The binder in this study covered a patch of an Activator of Hsp90 ATPase 1 family protein from Haliscomenobacter where loops, strands and helices met. Leucines and prolines gave this surface a nonpolar character, interspersed with polar and charged side chains. All structures and effects on binding described here were predicted by computation, and none was measured.

Target sequence: MAHPTQVIAEAGKQELFVIREFDAPPELVFQAFSDPAILVQFFAPNQAIMTFDYADYRTGGAYRYTHTDLQDRILCTFKGIIHELTAPERIILTAELEGLPEPGHVILEAMLFEPLPGNRSKLIIHDVCLSVEDRDAMIRSGMEGGLAKIFNQLDDLLRKGF

Starting binder sequence: MEEEIEEMKEELEEMLKVLEEVEFDDELMRKLKREAKELLRKIDGGDLGPDDIVKATVAIMEMEIALIYFLIEEARQKRR

The two are predicted to dock like this:
């Protein structure tokens, strides 16, 4: 059974949290979020294709990825910098959606991978935006639904093995 | 399958609501509203083919990105 995706966003704050349990140890979940070859397998809905333009997944490294539909139309492009990869417990990165009315709407994101009893784990994502308006735009755009889809896909991938 | 379609319906309804709350008019916004309404009609009428599921998933992604753009632009205009 799929675990719920929980989004916590107090009104008037520039931050949000996403909480999701997985039926896999934190080492495997961390690996899925820190390896571009694994990310492309689940981080877009199955009806879209995720491709990295470049991916240097190490502290100080840069990444840029694009989601396309099945007709090669670009849906979105994100870029950023990896600030921390401490296996298996934490990733810190920045993320910026390209194509907005102006540059600089950057999100600081920390992912914590906590062990749970029974070879399970809990992912806690902490996002901090530069404004309340930026944070609210993420929420109102339907972020929870999109995350739930990719986390359900990750469940399947973890079950299958990679 | 029935649960996934209901989740898609809920997503489309919520996104359409937010799109209608944005106070300025744009051709992309009008296109996305029309697509969302057509998909909702097909879901309600039980006339959902395999291609419609792919179209709905892509439309939801397009609306997510468009909403971020429109909401940020709206906030930017209010600051000026």
């Amino acid at each position: 059974m799929a675990h719920p995706t929980q989004v916590i966003a107090e009104a008037g704050k520039q931050e949000l949290f996403v909480i999701r349990e997985f039926d896999a140890p934190p080492e495997l979940v961390f690996q899925a979020f820190s390896d571009p070859a694994i990310l492309v397998q689940f981080f877009a809905p199955n009806q879209a294709i995720m491709t990295f333009d470049y991916a240097d997944y190490r502290t100080g490294g840069a990444y840029r990825y694009t989601h396309t539909d099945l007709q090669d139309r670009i849906l979105c492009t994100f870029k950023g910098i990896i600030h921390e990869l401490t296996a298996p417990e934490r990733i810190i990165l920045t993320a910026e959606l390209e194509g907005l009315p102006e540059p600089g709407h950057v999100i600081l994101e920390a992912m914590l991978f906590e062990p749970l009893p029974g070879n399970r784990s809990k992912l806690i994502i902490h996002d901090v935006c530069l404004s309340v308006e930026d944070r609210d735009a993420m929420i109102r755009s339907g972020m929870e639904g999109g995350l739930a889809k990719i986390f359900n896909q990750l469940d399947d991938l973890l079950r299958k093995g990679f | 399958m029935e649960e996934e379609i209901e989740e898609m319906k809920e997503e489309l309804e919520e996104m359409l609501k937010v799109l209608e709350e944005v106070e300025f008019d744009d051709e992309l916004m009008r296109k996305l509203k029309r697509e969302a309404k057509e998909l909702l009609r097909k879901i309600d009428g039980g006339d959902l083919g395999p291609d419609d599921i792919v179209k709905a998933t892509v439309a939801i992604m397009e609306m997510e990105i468009a909403l971020i753009y429109f909401l940020i632009e709206e906030a930017r205009q209010k600051r000026r």

The binder's third helix made most of the contacts, running from target Pro45 and Gln47, across Leu75 and Leu97, to the loop bearing Leu100, Pro101 and Glu102. From its first helix, Glu11 and Glu21 formed salt bridges with target Lys149 and Arg140, respectively. Each trial made changes to the best binder so far, called the parent.

Trial 1 combined p.Val58Ile, p.Met61Tyr and p.Glu64Gln in the third helix, and predicted affinity increased. Binder Tyr61 kept the methionine's contacts with target Pro45, Ala48, His67 and Leu75 and added a hydrogen bond to His67. Binder Ile58, larger than valine, reached target Leu75 as well as Asp69, and the neutral Gln64 settled against target Ser141, which the glutamate had only grazed. Fuller packing and the new hydrogen bond plausibly helped, though no single change could be credited. All three were carried forward.

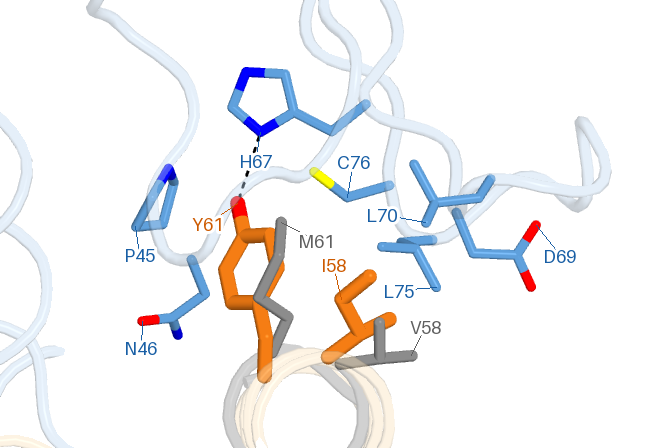
The changes p.Met61Tyr and p.Val58Ile are shown near target Pro45, His67, Asp69 and Leu75, with old side chains in gray, new ones in orange and target residues in blue. Dashes in these pictures mark polar contacts in a single prediction; the text counts only contacts that most of the models share.

In trial 2, p.Gln64Leu and p.Arg76Ile made the modelled interaction much weaker. Binder Leu64 still rested on target Ser141. Farther along the helix, Ile76 lay against target Pro101 and Glu102 as the arginine had, but could not form its salt bridge with Glu102. That lost charge pair was a likely cost, although binder Thr57 also gave up a backbone hydrogen bond to target Asn46.

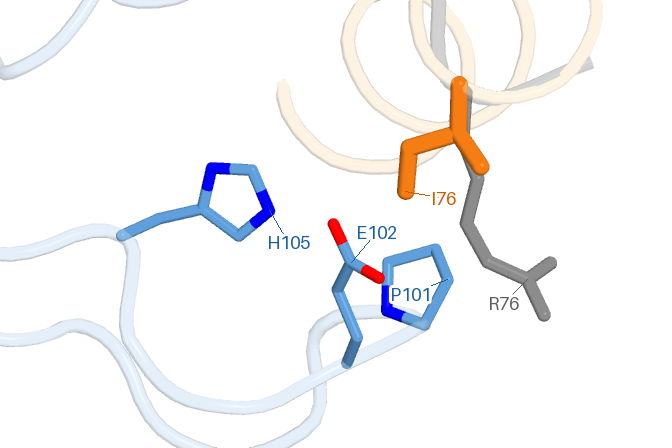
The change p.Arg76Ile is shown with target Pro101, Glu102 and His105.

Trial 3 paired p.Glu11Arg with p.Arg76Gln and was computed to be strongly unfavorable. The variant could not be placed reliably on the target, so its contacts were unknown. In the parent, binder Glu11 had paired with target Lys149 and binder Arg76 with target Glu102. Reversing one charge and removing the other presumably sacrificed both attractions.

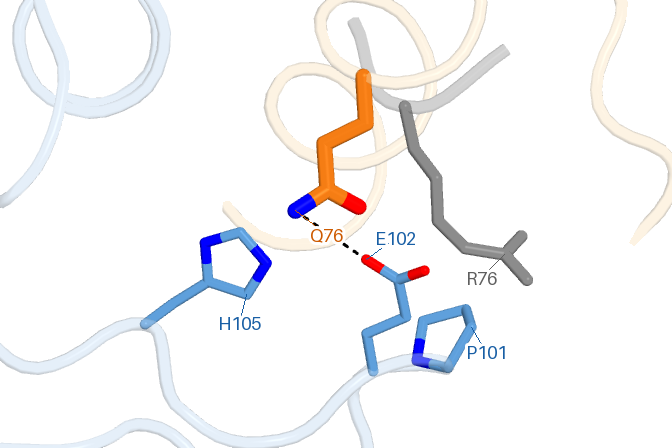
Target Pro101, Glu102 and His105 are drawn around p.Arg76Gln.

With p.Ile72Asn and p.Arg79Ile in trial 4, predicted affinity decreased sharply. Binder Ile72 had nestled against target Leu100, Pro101 and His105, whereas the asparagine packed only against Leu100 and formed a hydrogen bond to His105. Near the helix end, Ile79 found no lasting contact to replace the arginine's salt bridge with target Glu102. A polar amide may have been a poor substitute for a branched hydrocarbon beside leucine and proline, but the two changes were not separated.

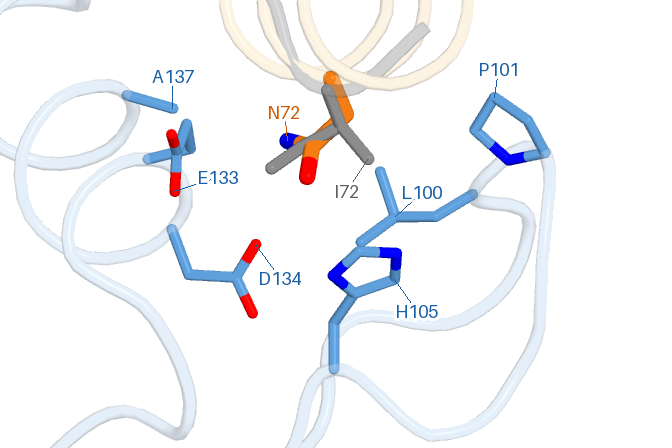
The change p.Ile72Asn appears beside target Leu100, Pro101 and His105.

Trial 5 introduced p.Tyr61His, p.Gln64Thr and p.Ile68Ser, and the modelled interaction became far weaker. Binder His61 retained the hydrogen bond to target His67 but lost contact with Ala48. Binder Thr64 and Ser68 both formed hydrogen bonds with target Ser141, the former to its backbone, while the isoleucine's packing against target Leu97 and Ser141 disappeared. Polar groups must shed water to bond with each other, so the new bonds probably repaid little of the lost packing.

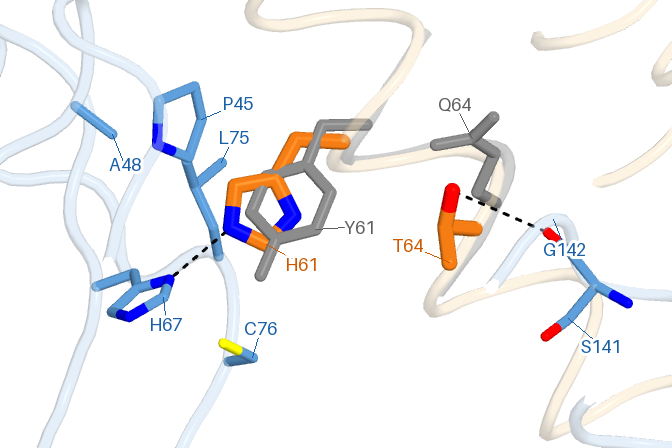
The changes p.Tyr61His and p.Gln64Thr are shown with target Pro45, Ala48, His67, Leu75 and Ser141.

The set of p.Glu21Leu, p.Ile72Ala and p.Arg79Gln in trial 6 was computed to be highly unfavorable. No dependable arrangement of the complex emerged. Judging from the parent, the changes removed the charges that paired with target Arg140 and Glu102, and alanine was probably too short to cover target Leu100, Pro101 and His105.

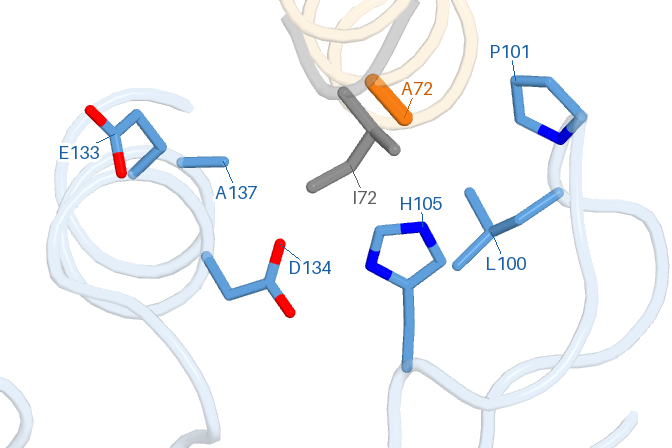
Target Leu100, Pro101, His105 and Ala137 are drawn around p.Ile72Ala.

In trial 7, p.Glu21Asp and p.Tyr69Asp brought a large decrease in predicted affinity. Binder Asp21 kept its charge but, being one carbon shorter, only brushed target Arg140 and lost the salt bridge. At binder position 69, an aromatic ring against target Leu100 gave way to a carboxylate against Pro101. Both the shorter reach and the charge beside a nonpolar loop could have contributed.

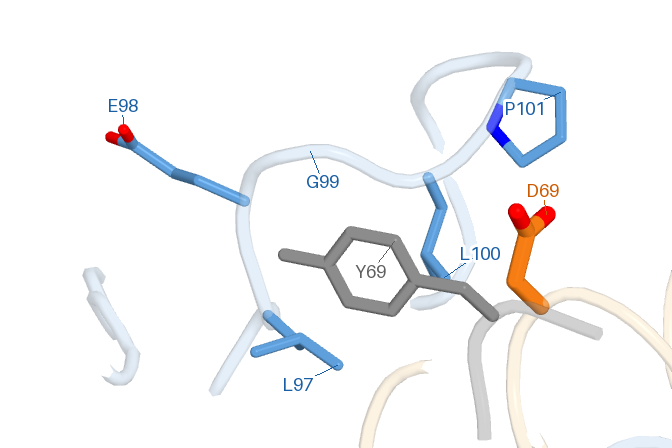
The change p.Tyr69Asp is shown along the target segment from Leu97 to Pro101.

Trial 8 joined p.Glu11Arg to p.Ile72Asp, and the modelled interaction weakened greatly. The binder's position was too uncertain for contacts to be read. In the parent's geometry, the arginine would have faced the like charge of target Lys149, and the aspartate would have lain by target Leu100 and Pro101, whose side chains could not stabilize a charge.

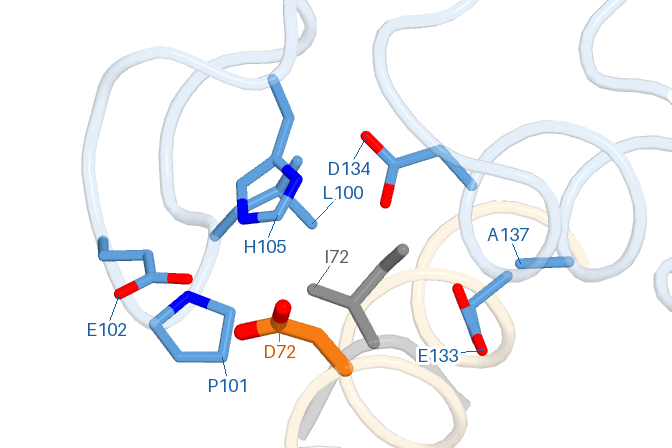
The variant carrying p.Ile72Asp is laid onto the parent's pose, near target Leu100, Pro101, Glu102 and His105.

For trial 9, the changes were p.Tyr69Phe, p.Leu71Glu and p.Arg76Lys, and predicted affinity decreased steeply. Binder Phe69 touched target Leu97 and Gly99 in addition to Leu100. Binder Glu71 kept the leucine's contacts with target Ala137 and Arg140 and gained a salt bridge to the latter. Binder Lys76 stayed against target Glu102 but lost the salt bridge and the Pro101 contact. This mix of gains and losses did not clearly explain so large an effect, though partly burying a carboxylate may have been costly.

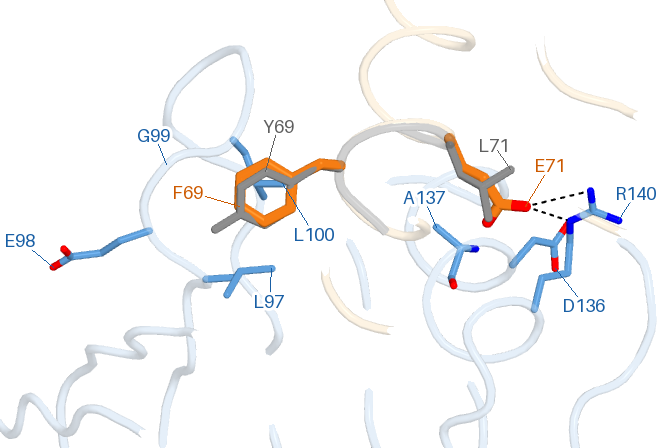
The changes p.Tyr69Phe and p.Leu71Glu appear with target Leu97, Gly99, Leu100, Ala137 and Arg140.

Trial 10, comprising p.Leu67Asn, p.Tyr69Leu and p.Leu71Asp, was computed to be very unfavorable. Binder Asn67 scarcely reached target Ser141, where the leucine had rested, while Leu69 preserved the contact with target Leu100. Binder Asp71 traded packing against target Arg140 for a salt bridge with it. Again a new charge pair seemed not to compensate for lost nonpolar side chains.

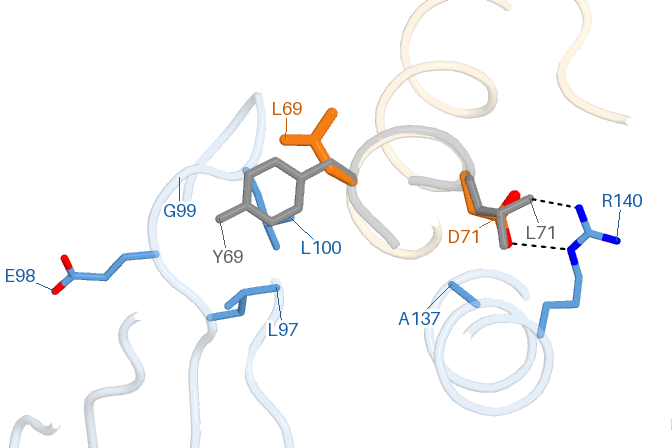
Target Leu97, Leu100, Ala137 and Arg140 are drawn with p.Tyr69Leu and p.Leu71Asp.

In trial 11, p.Met15His in the first helix and p.Leu39Phe in the second made the modelled interaction stronger. Neither original residue had held a steady contact with the target. Binder His15 merely skimmed target Ser141 and Gly142, and Phe39 still had no regular partner there. Elsewhere, binder Tyr61 gained packing against target Asn46, and binder Gln64 against target Gly142. The benefit may have been indirect, through the seating of the helices, but the contacts did not establish its source. Both changes entered the parent.

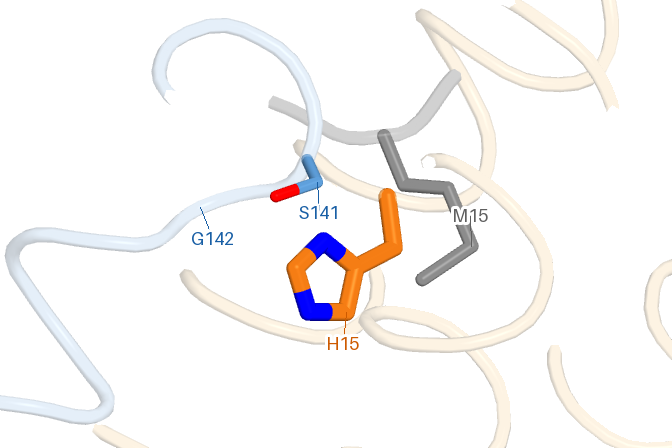
The change p.Met15His is shown near target Ser141 and Gly142.

Trial 12 applied p.Ile60Val and p.Leu71Glu to this new parent, and predicted affinity decreased greatly. Binder position 60 made only glancing contact with target Asn46 and Lys149 with either side chain. Binder Glu71 formed a salt bridge with target Arg140 but no longer packed against it, and binder Glu21 lost its own bridge to that arginine. The glutamate appeared to displace an existing partner while giving up the leucine's nonpolar surface.

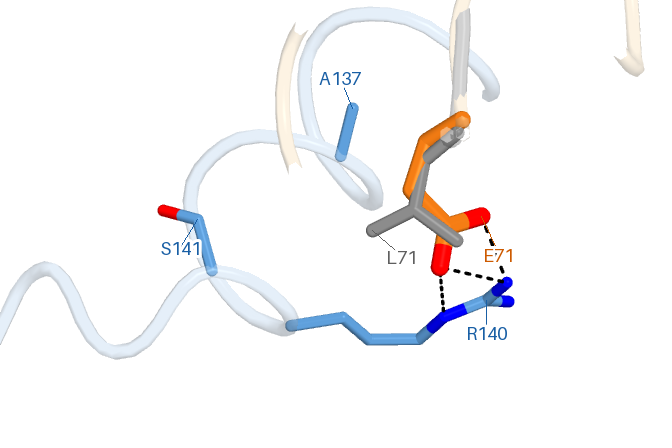
Target Ala137, Arg140 and Ser141 are drawn around p.Leu71Glu.

After p.Val54Ala and p.Arg76Lys in trial 13, predicted affinity was essentially unchanged. Binder Ala54 rested on target Gln47, which the valine had hardly touched, and Lys76 this time preserved the salt bridge with target Glu102. Lysine thus seemed an adequate substitute when the charge pair survived. Binder Thr57 lost its hydrogen bond to target Asn46 without an evident net cost. The parent was retained.

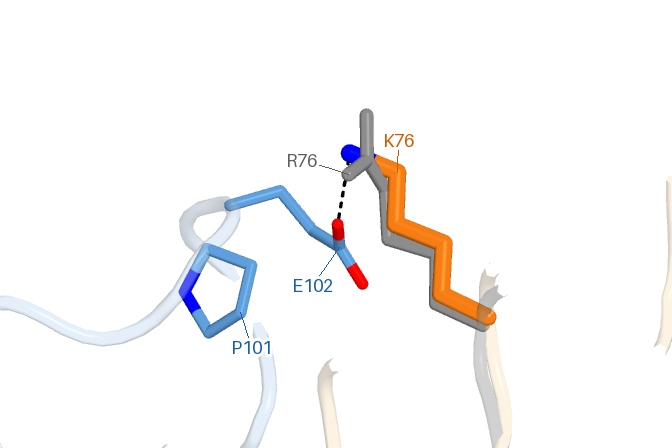
The change p.Arg76Lys appears beside target Pro101 and Glu102.

Trial 14 brought together p.Leu28Arg and p.Glu73Leu and was computed to be roughly neutral. Binder position 28, in the second helix, had no stable target contact before or after, and Leu73 lay against target Pro101 as the glutamate had. Binder Arg79 lost its salt bridge with target Glu102, suggesting that this pair was dispensable and that replacing binder Ile72 had mattered more in trial 4. Neither change was kept.

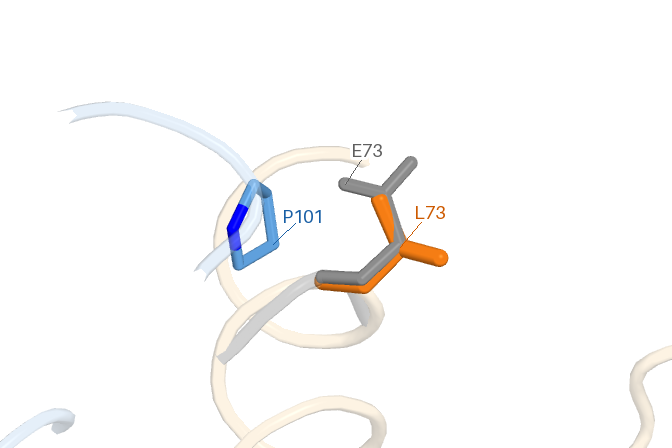
The change p.Glu73Leu is shown with target Pro101.

With p.Lys31Arg, p.Tyr69Phe and p.Leu71Glu in trial 15, the modelled interaction got much weaker. Binder Arg31, in the second helix, brought a positive charge near target Arg73, where the lysine had made no steady contact. Binder Phe69 stayed on target Leu100 and exchanged Pro101 for Leu97 and Gly99. Binder Glu71 again bridged to target Arg140 as the bridge from binder Glu21 vanished. Repulsion may have contributed, but the replacement of binder Leu71 was the recurring suspect.

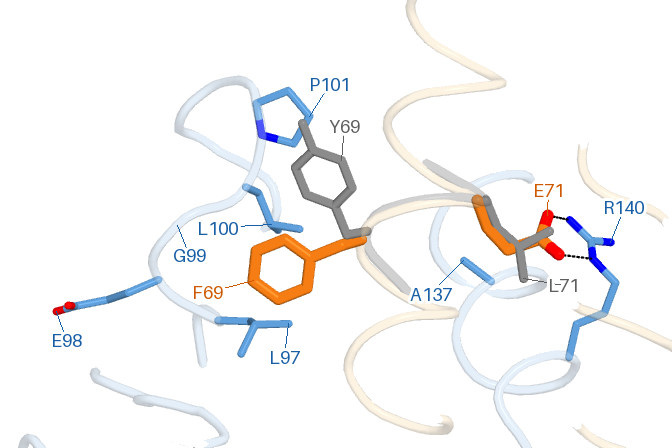
Target Leu97, Leu100, Pro101, Ala137 and Arg140 are drawn with p.Tyr69Phe and p.Leu71Glu.

In trial 16, p.Thr57Glu, p.Tyr69Phe and p.Ala75Arg left the modelled interaction about as strong as before. Binder Glu57 kept the threonine's contacts with target Asn46 and added another hydrogen bond to it, packing against Gln47 and a salt bridge to Lys149. Where the alanine had simply touched target Glu133, Arg75 also formed salt bridges with target Glu133 and Asp134 and a hydrogen bond to Ser131. Binder Phe69 kept target Leu100 but lost Pro101. The added polar contacts may have only repaid the cost of shedding water, and phenylalanine now looked an unlikely main cause of the losses in trials 9 and 15. The parent stayed in place.

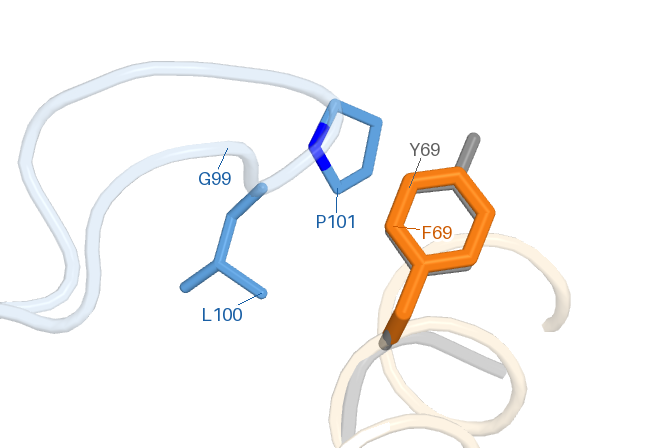
The change p.Tyr69Phe is shown beside target Gly99, Leu100 and Pro101.

The best design overall came from trial 11 and carried p.Met15His, p.Leu39Phe, p.Val58Ile, p.Met61Tyr and p.Glu64Gln. Its predicted affinity exceeded that of the starting binder, and its interface was modelled with confidence.

Final binder sequence: MEEEIEEMKEELEEHLKVLEEVEFDDELMRKLKREAKEFLRKIDGGDLGPDDIVKATIAIYEMQIALIYFLIEEARQKRR

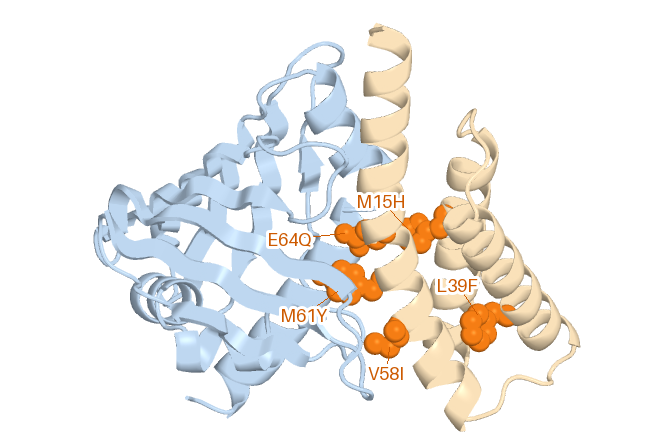
The whole final complex is shown with the target in pale blue, the binder in pale orange and the side chains that differ from the start as orange spheres.

Because changes always came in groups, the preferences at single positions remained inferences. The predictions favored a third helix with bulky nonpolar side chains: Leu67 and Ile68 over target Ser141, the latter also reaching Leu97, Leu71 against target Ala137 and Arg140, and Ile72 against target Leu100, Pro101 and His105. They also favored the combination of binder Ile58, a neutral Gln64 and a Tyr61 that both packed broadly and hydrogen-bonded to target His67, with the binder's His15 and Phe39 helping as a pair. At binder position 69, either tyrosine or phenylalanine appeared able to cover target Leu100.

Around this packing, the favored designs kept glutamates at binder positions 11 and 21 for target Lys149 and Arg140, and a positive side chain at position 76 bridging to target Glu102. The predictions argued against removing or reversing those charges, shortening binder Glu21, and above all putting small, polar or acidic residues at binder positions 68, 71 and 72, even where these offered a new hydrogen bond or salt bridge.